The starting design was a 71-residue minibinder that laid its first helix across strands and loops of a bacterial DUF2185 domain-containing protein, while a binder loop ran alongside one of the target's loops. Every structure and binding effect described here was computed, not measured.

Target: MADFDKHSHTPAFVCPHVFREERPVKLVSHADGDWQFLCGEIDHFEDGHVVGLAHLLERDPGLLVLADLATGWEAERDGVGATWRRLPCAPND

Starting design: SYRMRLLRVLAMMKVEIRRLRRRGVNVEEAQRLIREAERTLDEDVIEAIKDFLHEHGVKITFDFERARREQ

This is the structural model for those sequences.
Amino acid sequence: MADFDKHSHTPAFVCPHVFREERPVKLVSHADGDWQFLCGEIDHFEDGHVVGLAHLLERDPGLLVLADLATGWEAERDGVGATWRRLPCAPND
Amino acid sequence: SYRMRLLRVLAMMKVEIRRLRRRGVNVEEAQRLIREAERTLDEDVIEAIKDFLHEHGVKITFDFERARREQ
Repeated sequence: MADFDKHSHTPAFVCPHVFREERPVKLVSHADGDWQFLCGEIDHFEDGHVVGLAHLLERDPGLLVLADLATGWEAERDGVGATWRRLPCAPND
Repeated sequence: SYRMRLLRVLAMMKVEIRRLRRRGVNVEEAQRLIREAERTLDEDVIEAIKDFLHEHGVKITFDFERARREQ
């Protein structure tokens, strides 16, 4: 659980909808050395942004439960407060 | 930079391709195109990946001209 604290300045990629605080994070990917925090919808209109992980955790402390999400894994949830479903990325298949 | 912006859109595309694969979509060609795009950053290859995603309802757009200007 403490991994996010020690990585609070870790760069995190966010989709435009998460960046603008229009939608909650519903899909998290830890792959290829990158952390991505995405709205999980299919209507992205431009590339995303890089922010500090601490910034995301201030807005949604529920993301802390994913601190142990290993590289090569993703997590999806149906909404804020819902259980995360963890799935391996394609390279781990 | 322009290169970094292309790599970021490819990263988003990879996530969406994995989600399609989990739903039973054949993504072998898209995965091949991703690897080629990561190696070459060829805009036509990236456009082909975008077209595949749009065919399956995933809307990702990227304005190459704007990205080049902002570099």

The helix presented arginines and a lysine to the target's acidic Asp32, Asp47, Glu74 and Glu76, and its Val15 rested on the target's Leu27 and Leu38. The binder loop, from Val58 to Phe62, followed the target from Ile42 to Asp47. This design was the first baseline.

The first mutant had tyrosine in place of Arg22, which formed a salt bridge with the target's Glu74 and lay against Leu87. The change was predicted to destabilize the complex. No reliable pose emerged, perhaps because tyrosine can cover a leucine but offers no charge to a glutamate.

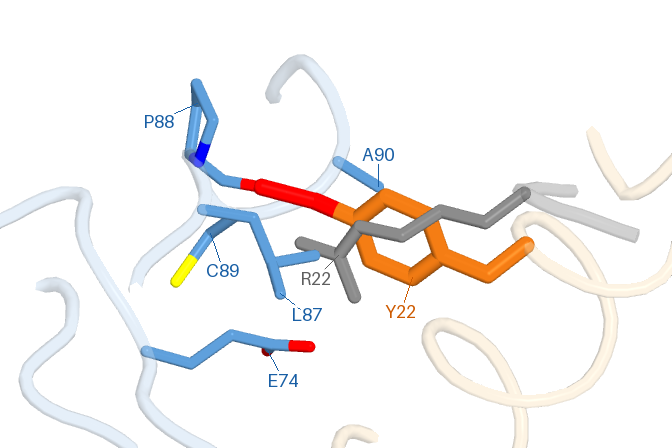
Tyrosine (orange) in place of Arg22 (gray), with the target's Glu74, Leu87 and Cys89 among the residues in blue. Each close-up shows one of several predicted models, with close polar atoms joined by dashes; the text follows the consensus of the predictions, so the two can differ.

Leucine was tried in place of Arg19, which touched the target's Leu27 and Gly40, hydrogen-bonded to the Gly40 backbone and paired with Glu76. With leucine, the binder was expected to bind less tightly. Its placement was uncertain; a purely hydrocarbon side chain presumably could not replace the polar bonds.

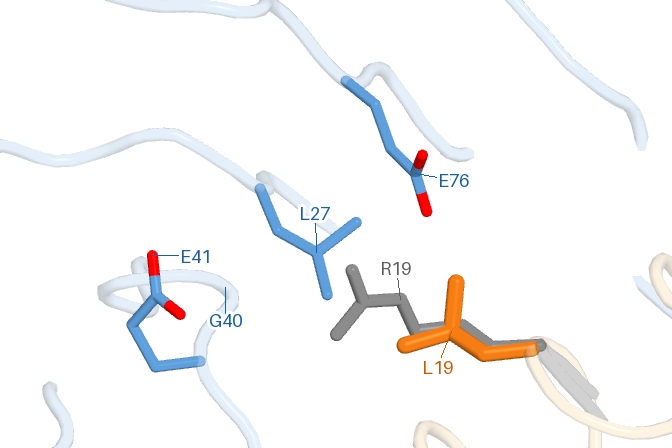
Leucine in place of Arg19, laid onto the earlier pose, with the target's Leu27, Gly40 and Glu76.

Next came arginine in place of Met12, which nestled against the target's Phe13, His44 and Asp47. This mutant was predicted to engage the target less strongly than the baseline did. It had no dependable pose, so the contacts offered no explanation.

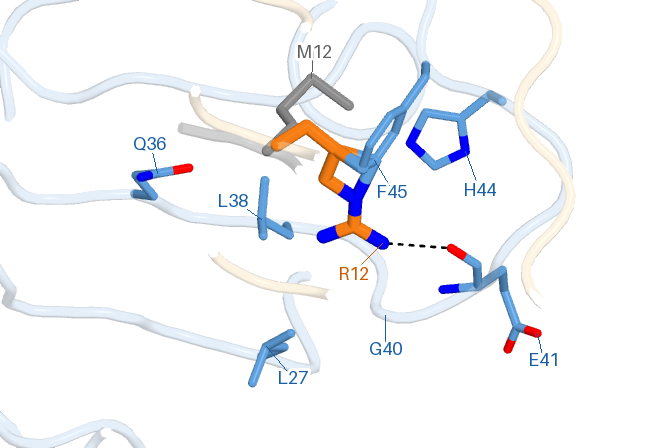
Arginine in place of Met12, with the target's Gln36, Leu38 and His44.

In the binder loop, phenylalanine went in place of Ile60, which only grazed the target's His44. Compared with the baseline, the mutant showed a predicted gain in affinity, and it became the new baseline. Phe60 packed against His44, the binder's Glu16 now touched and hydrogen-bonded to that histidine, and its Thr61 made a backbone hydrogen bond with the target's Glu46. The broad ring probably suited the flat histidine and helped seat the loop.

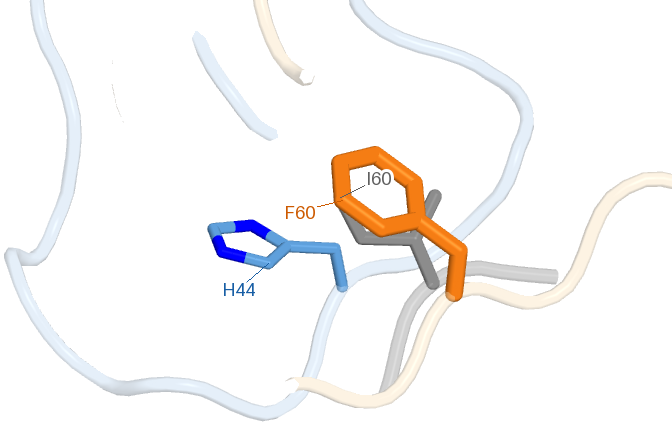
Phenylalanine in place of Ile60, with the target's His44.

Lysine was then put in place of Ala11, whose backbone hydrogen-bonded to the target's Gln36. The change stabilized the modelled complex and was carried forward. Lys11 kept that bond and reached the target's Asp34, lying against it and forming a salt bridge. Its length and charge apparently recruited an acid that alanine could not.

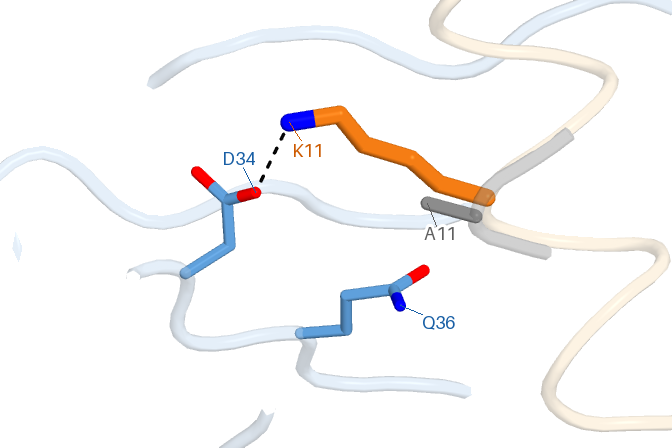
Lysine in place of Ala11, with the target's Asp34 and Gln36.

Another mutant had lysine in place of Arg18, which hydrogen-bonded to the target's Ser29, paired with Glu74 and leaned on Glu74 and Cys89. With lysine, the binder was expected to bind far less tightly. No credible pose remained. Since the charge was preserved, the site may need arginine's reach and its flat guanidinium group, which can bond in several directions.

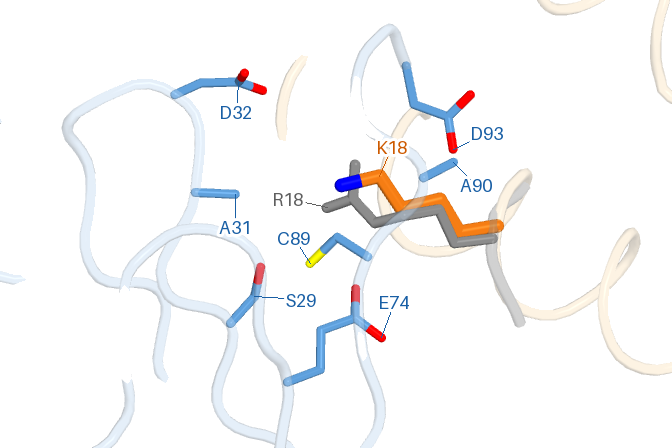
Lysine in place of Arg18, with the target's Ser29, Glu74 and Cys89.

Three changes were then combined: arginine in place of Met12, methionine in place of Ile34 and isoleucine in place of Lys59. Met12 now lay against the target's Cys15, His44 and Asp47, Ile34 had no lasting contact, and Lys59 made backbone hydrogen bonds with the target's Ile42 and His44. The mutant was predicted to engage the target more strongly than the baseline did, and all three changes were kept.

Arg12 packed against the target's Phe13 and Leu38 and hydrogen-bonded to His44 and the Glu46 backbone. Ile59 retained the backbone bonds and also touched the target's Asp43, while Met34 stayed clear of the interface. The binder's Lys11 traded the target's Gln36 for packing and a backbone bond at Asp32, its Arg18 gained a salt bridge to Asp32, and its Val9 lost touch with Asp47. No single change could be credited. Arg12 alone had fared worse in the starting design, so its value may depend on its neighbors.

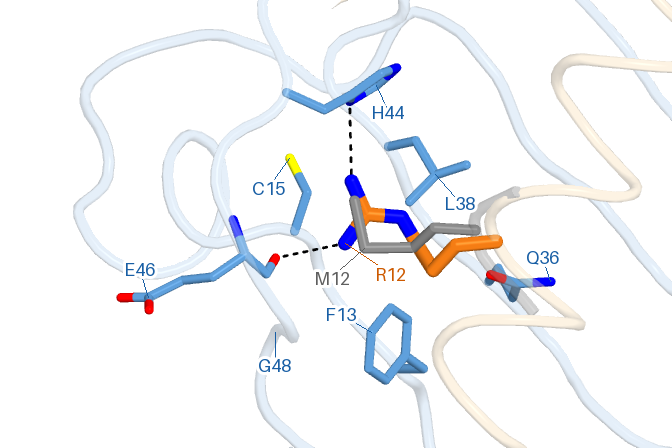
Arginine in place of Met12, with the target's Phe13, Leu38, His44 and Glu46.

The next mutant carried lysine in place of Gln31, arginine in place of Asp44 and glycine in place of Ala48, all binder positions without steady target contact. Its predicted affinity was about that of the baseline, which was retained. Lys31 touched the target's Asn92 and hydrogen-bonded to its backbone, while the other two made no lasting contact. A bond so near the chain end, which is often mobile, may be worth little.

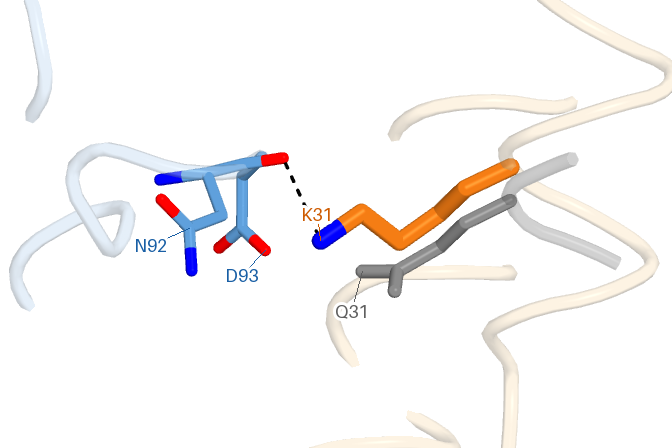
Lysine in place of Gln31, with the target's Asn92 and Asp93.

Lysine in place of Gln31 was also combined with glutamine in place of Arg21 and asparagine in place of Thr61. Arg21 hydrogen-bonded to the backbone of the target's Cys89 and lay on Pro91; Thr61 packed against the target's Phe45 and shared a backbone hydrogen bond with it. Together the changes were predicted to destabilize the complex greatly. The binder adopted a different pose, with Gln21 out of contact, Lys31 on the target's Phe45 and Asn61 on its Asn92. Losing either original anchor could have contributed.

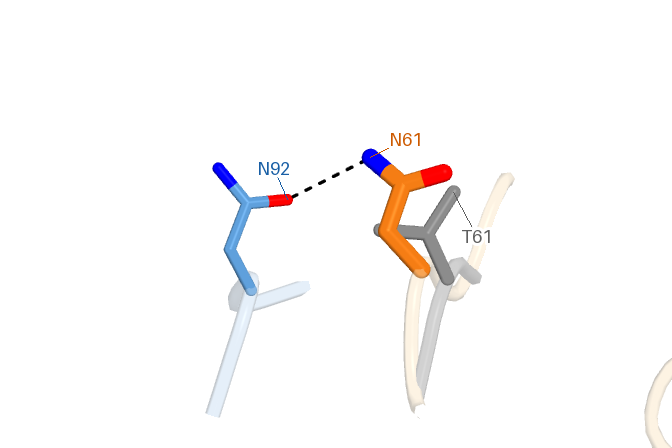
Asparagine in place of Thr61, with the old binder laid onto the new pose, near the target's Asn92.

Glutamine in place of Arg21 was then tested alone, at the contact with the target's Cys89 and Pro91. With this change, the binder was expected to bind much less tightly. It had no well-defined pose. The shorter, neutral side chain probably could not hold that target loop, and this loss could account for much of the preceding result.

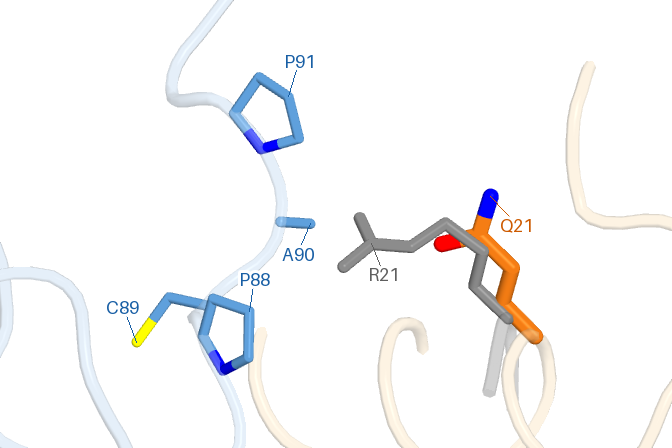
Glutamine in place of Arg21, with the target's Pro88, Cys89, Ala90 and Pro91.

In the binder's second helix, serine went in place of Glu28, which had no persistent target contact. The mutant was predicted to engage the target about as strongly as the baseline did, and was not adopted. Ser28 also lay outside the interface, which likely explained the indifference.

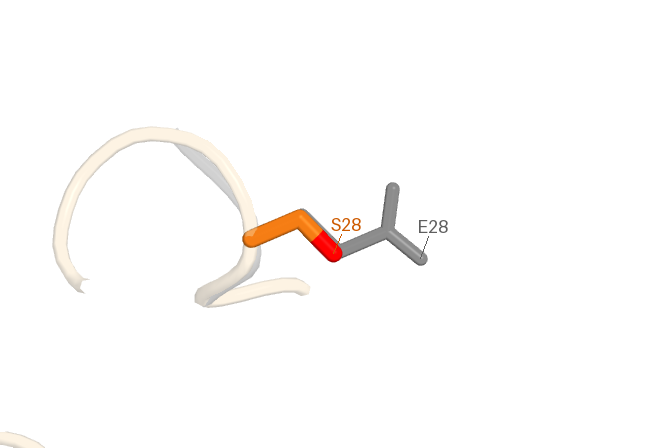
Serine in place of Glu28, with no target residue close enough to be drawn.

Leucine was tried in place of Arg18, which by now bridged the target's Asp32 and Glu74 and still rested on Cys89. Relative to the baseline, the mutant showed a large predicted loss of affinity. It could not be placed reliably. Taken with the lysine mutant, this suggested that neither hydrocarbon bulk nor charge alone could stand in for arginine.

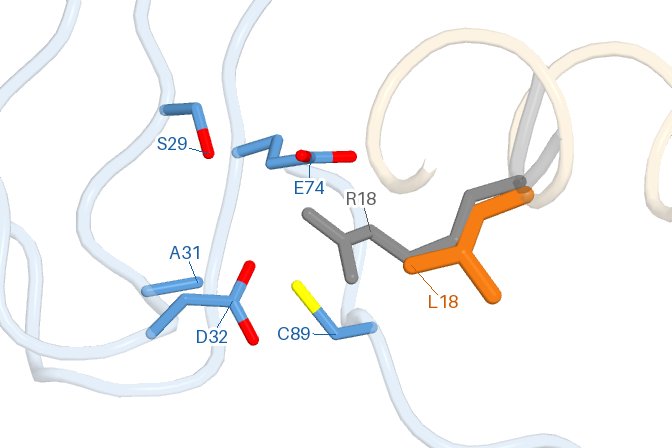
Leucine in place of Arg18, laid onto the earlier pose, with the target's Asp32, Glu74 and Cys89.

Alanine was put in place of Val15, which sat on the target's Leu27. The change severely destabilized the modelled complex. No trustworthy pose was found; trimming the valine probably left a gap at a hydrophobic contact amid the salt bridges.

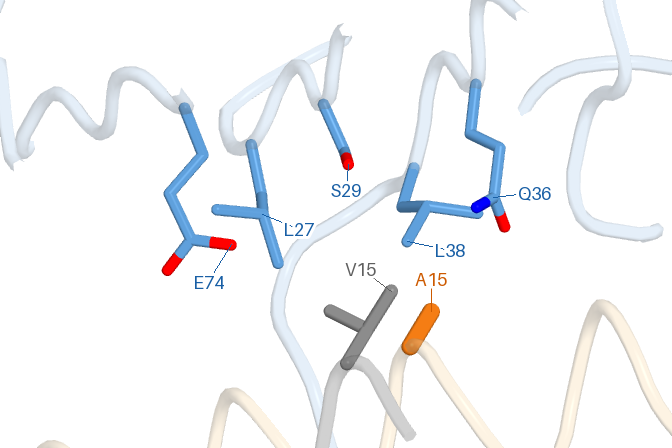
Alanine in place of Val15, with the target's Leu27, Gln36 and Leu38.

Alanine was restored in place of Lys11, which paired with the target's Asp34, touched Asp32 and hydrogen-bonded to its backbone. With alanine, the binder was expected to bind far less tightly. The pose became uncertain. Earlier designs had docked with Ala11, so the interface had perhaps come to rely more on the lysine's hold on these aspartates.

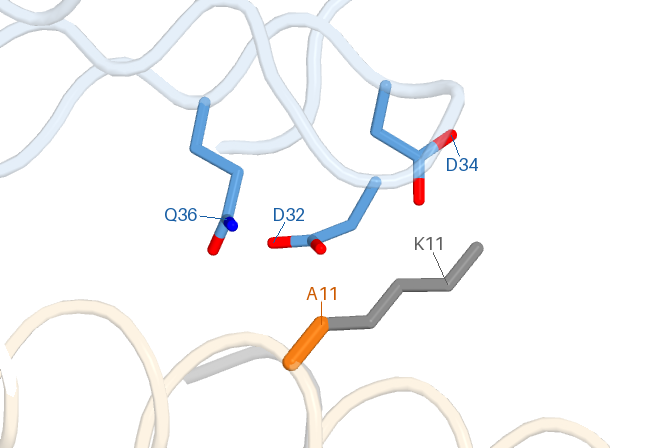
Alanine in place of Lys11, laid onto the earlier pose, with the target's Asp32, Asp34 and Gln36.

Asparagine went in place of Arg5, the salt-bridge partner of the target's Asp47. This mutant was predicted to engage the target much less strongly than the baseline did. It lacked a convincing pose, plausibly because a short, uncharged amide could not tether this end of the helix.

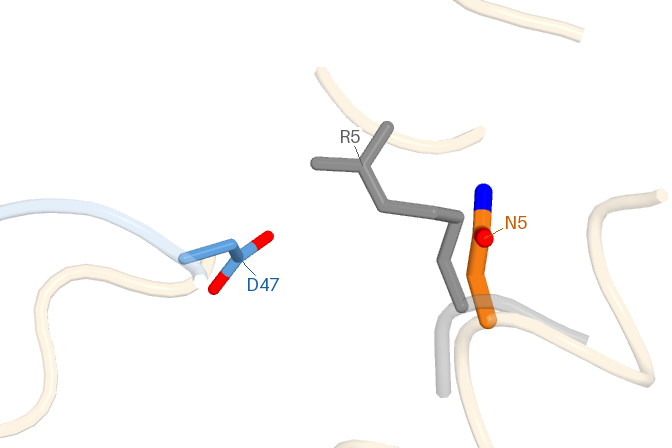
Asparagine in place of Arg5, with the target's Asp47.

A further mutant combined methionine in place of Arg12, glutamine in place of Arg21 and arginine in place of Asp44. Arg12 had contacted the target's Phe13, Leu38, His44 and Glu46, Arg21 had held Cys89 and Pro91, and the binder's Asp44 had no steady partner. Against the baseline, the mutant showed a predicted loss of affinity, and was set aside.

Met12 packed against the target's Phe13, Cys15 and Asp47, while Gln21 and Arg44 made no lasting contact. The binder's Lys11 returned from Asp32 to Gln36, its Arg18 lost Asp32, and its Val9 regained Asp47. This reversed the shifts seen when Arg12 entered the baseline, hinting that position 12 influences how the helix sits. The contacts did not explain why the loss was milder than with Gln21 alone.

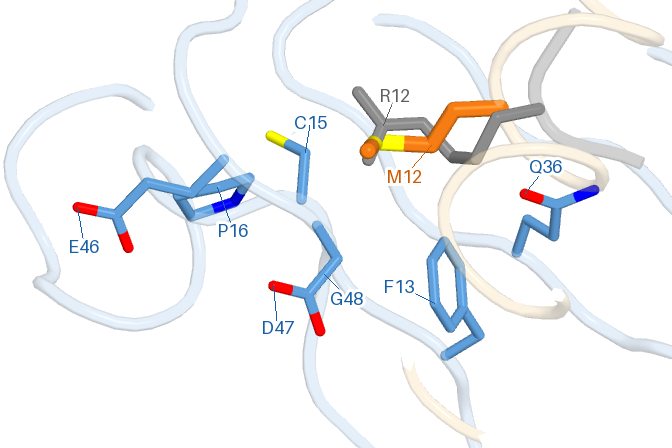
Methionine in place of Arg12, with the target's Phe13, Cys15, Glu46 and Asp47.

The best design overall thus carried Lys11, Arg12, Met34, Ile59 and Phe60. It was predicted to bind far better than the starting design, with a confidently modelled interface.

Final design: SYRMRLLRVLKRMKVEIRRLRRRGVNVEEAQRLMREAERTLDEDVIEAIKDFLHEHGVIFTFDFERARREQ

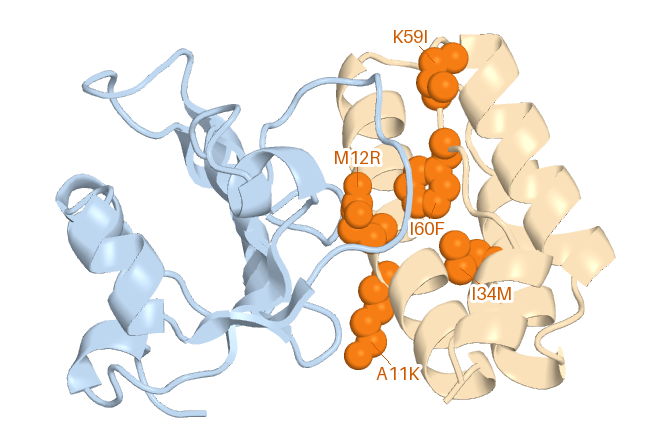
The final complex, with the target pale blue, the binder pale orange and the side chains that differ from the start as orange spheres.

For this target, the predictions favored a helix bearing long, positive side chains: Arg5 for the target's Asp47, Lys11 for Asp32 and Asp34, Arg18 for Asp32 and Glu74, Arg19 for Glu76, Arg21 for the Cys89 backbone and Pro91, and Arg22 for Glu74 and Leu87. Among these, they favored the hydrophobic Val15 on the target's Leu27. In the binder loop, they favored an aromatic ring at position 60 against the target's His44, with backbone pairing on either side. Arg12 was favored only in company with other changes, and the tested changes away from the main interface offered no clear benefit of their own. The predictions argued against neutral replacements for the charged anchors, against even lysine at position 18, and against shrinking Val15.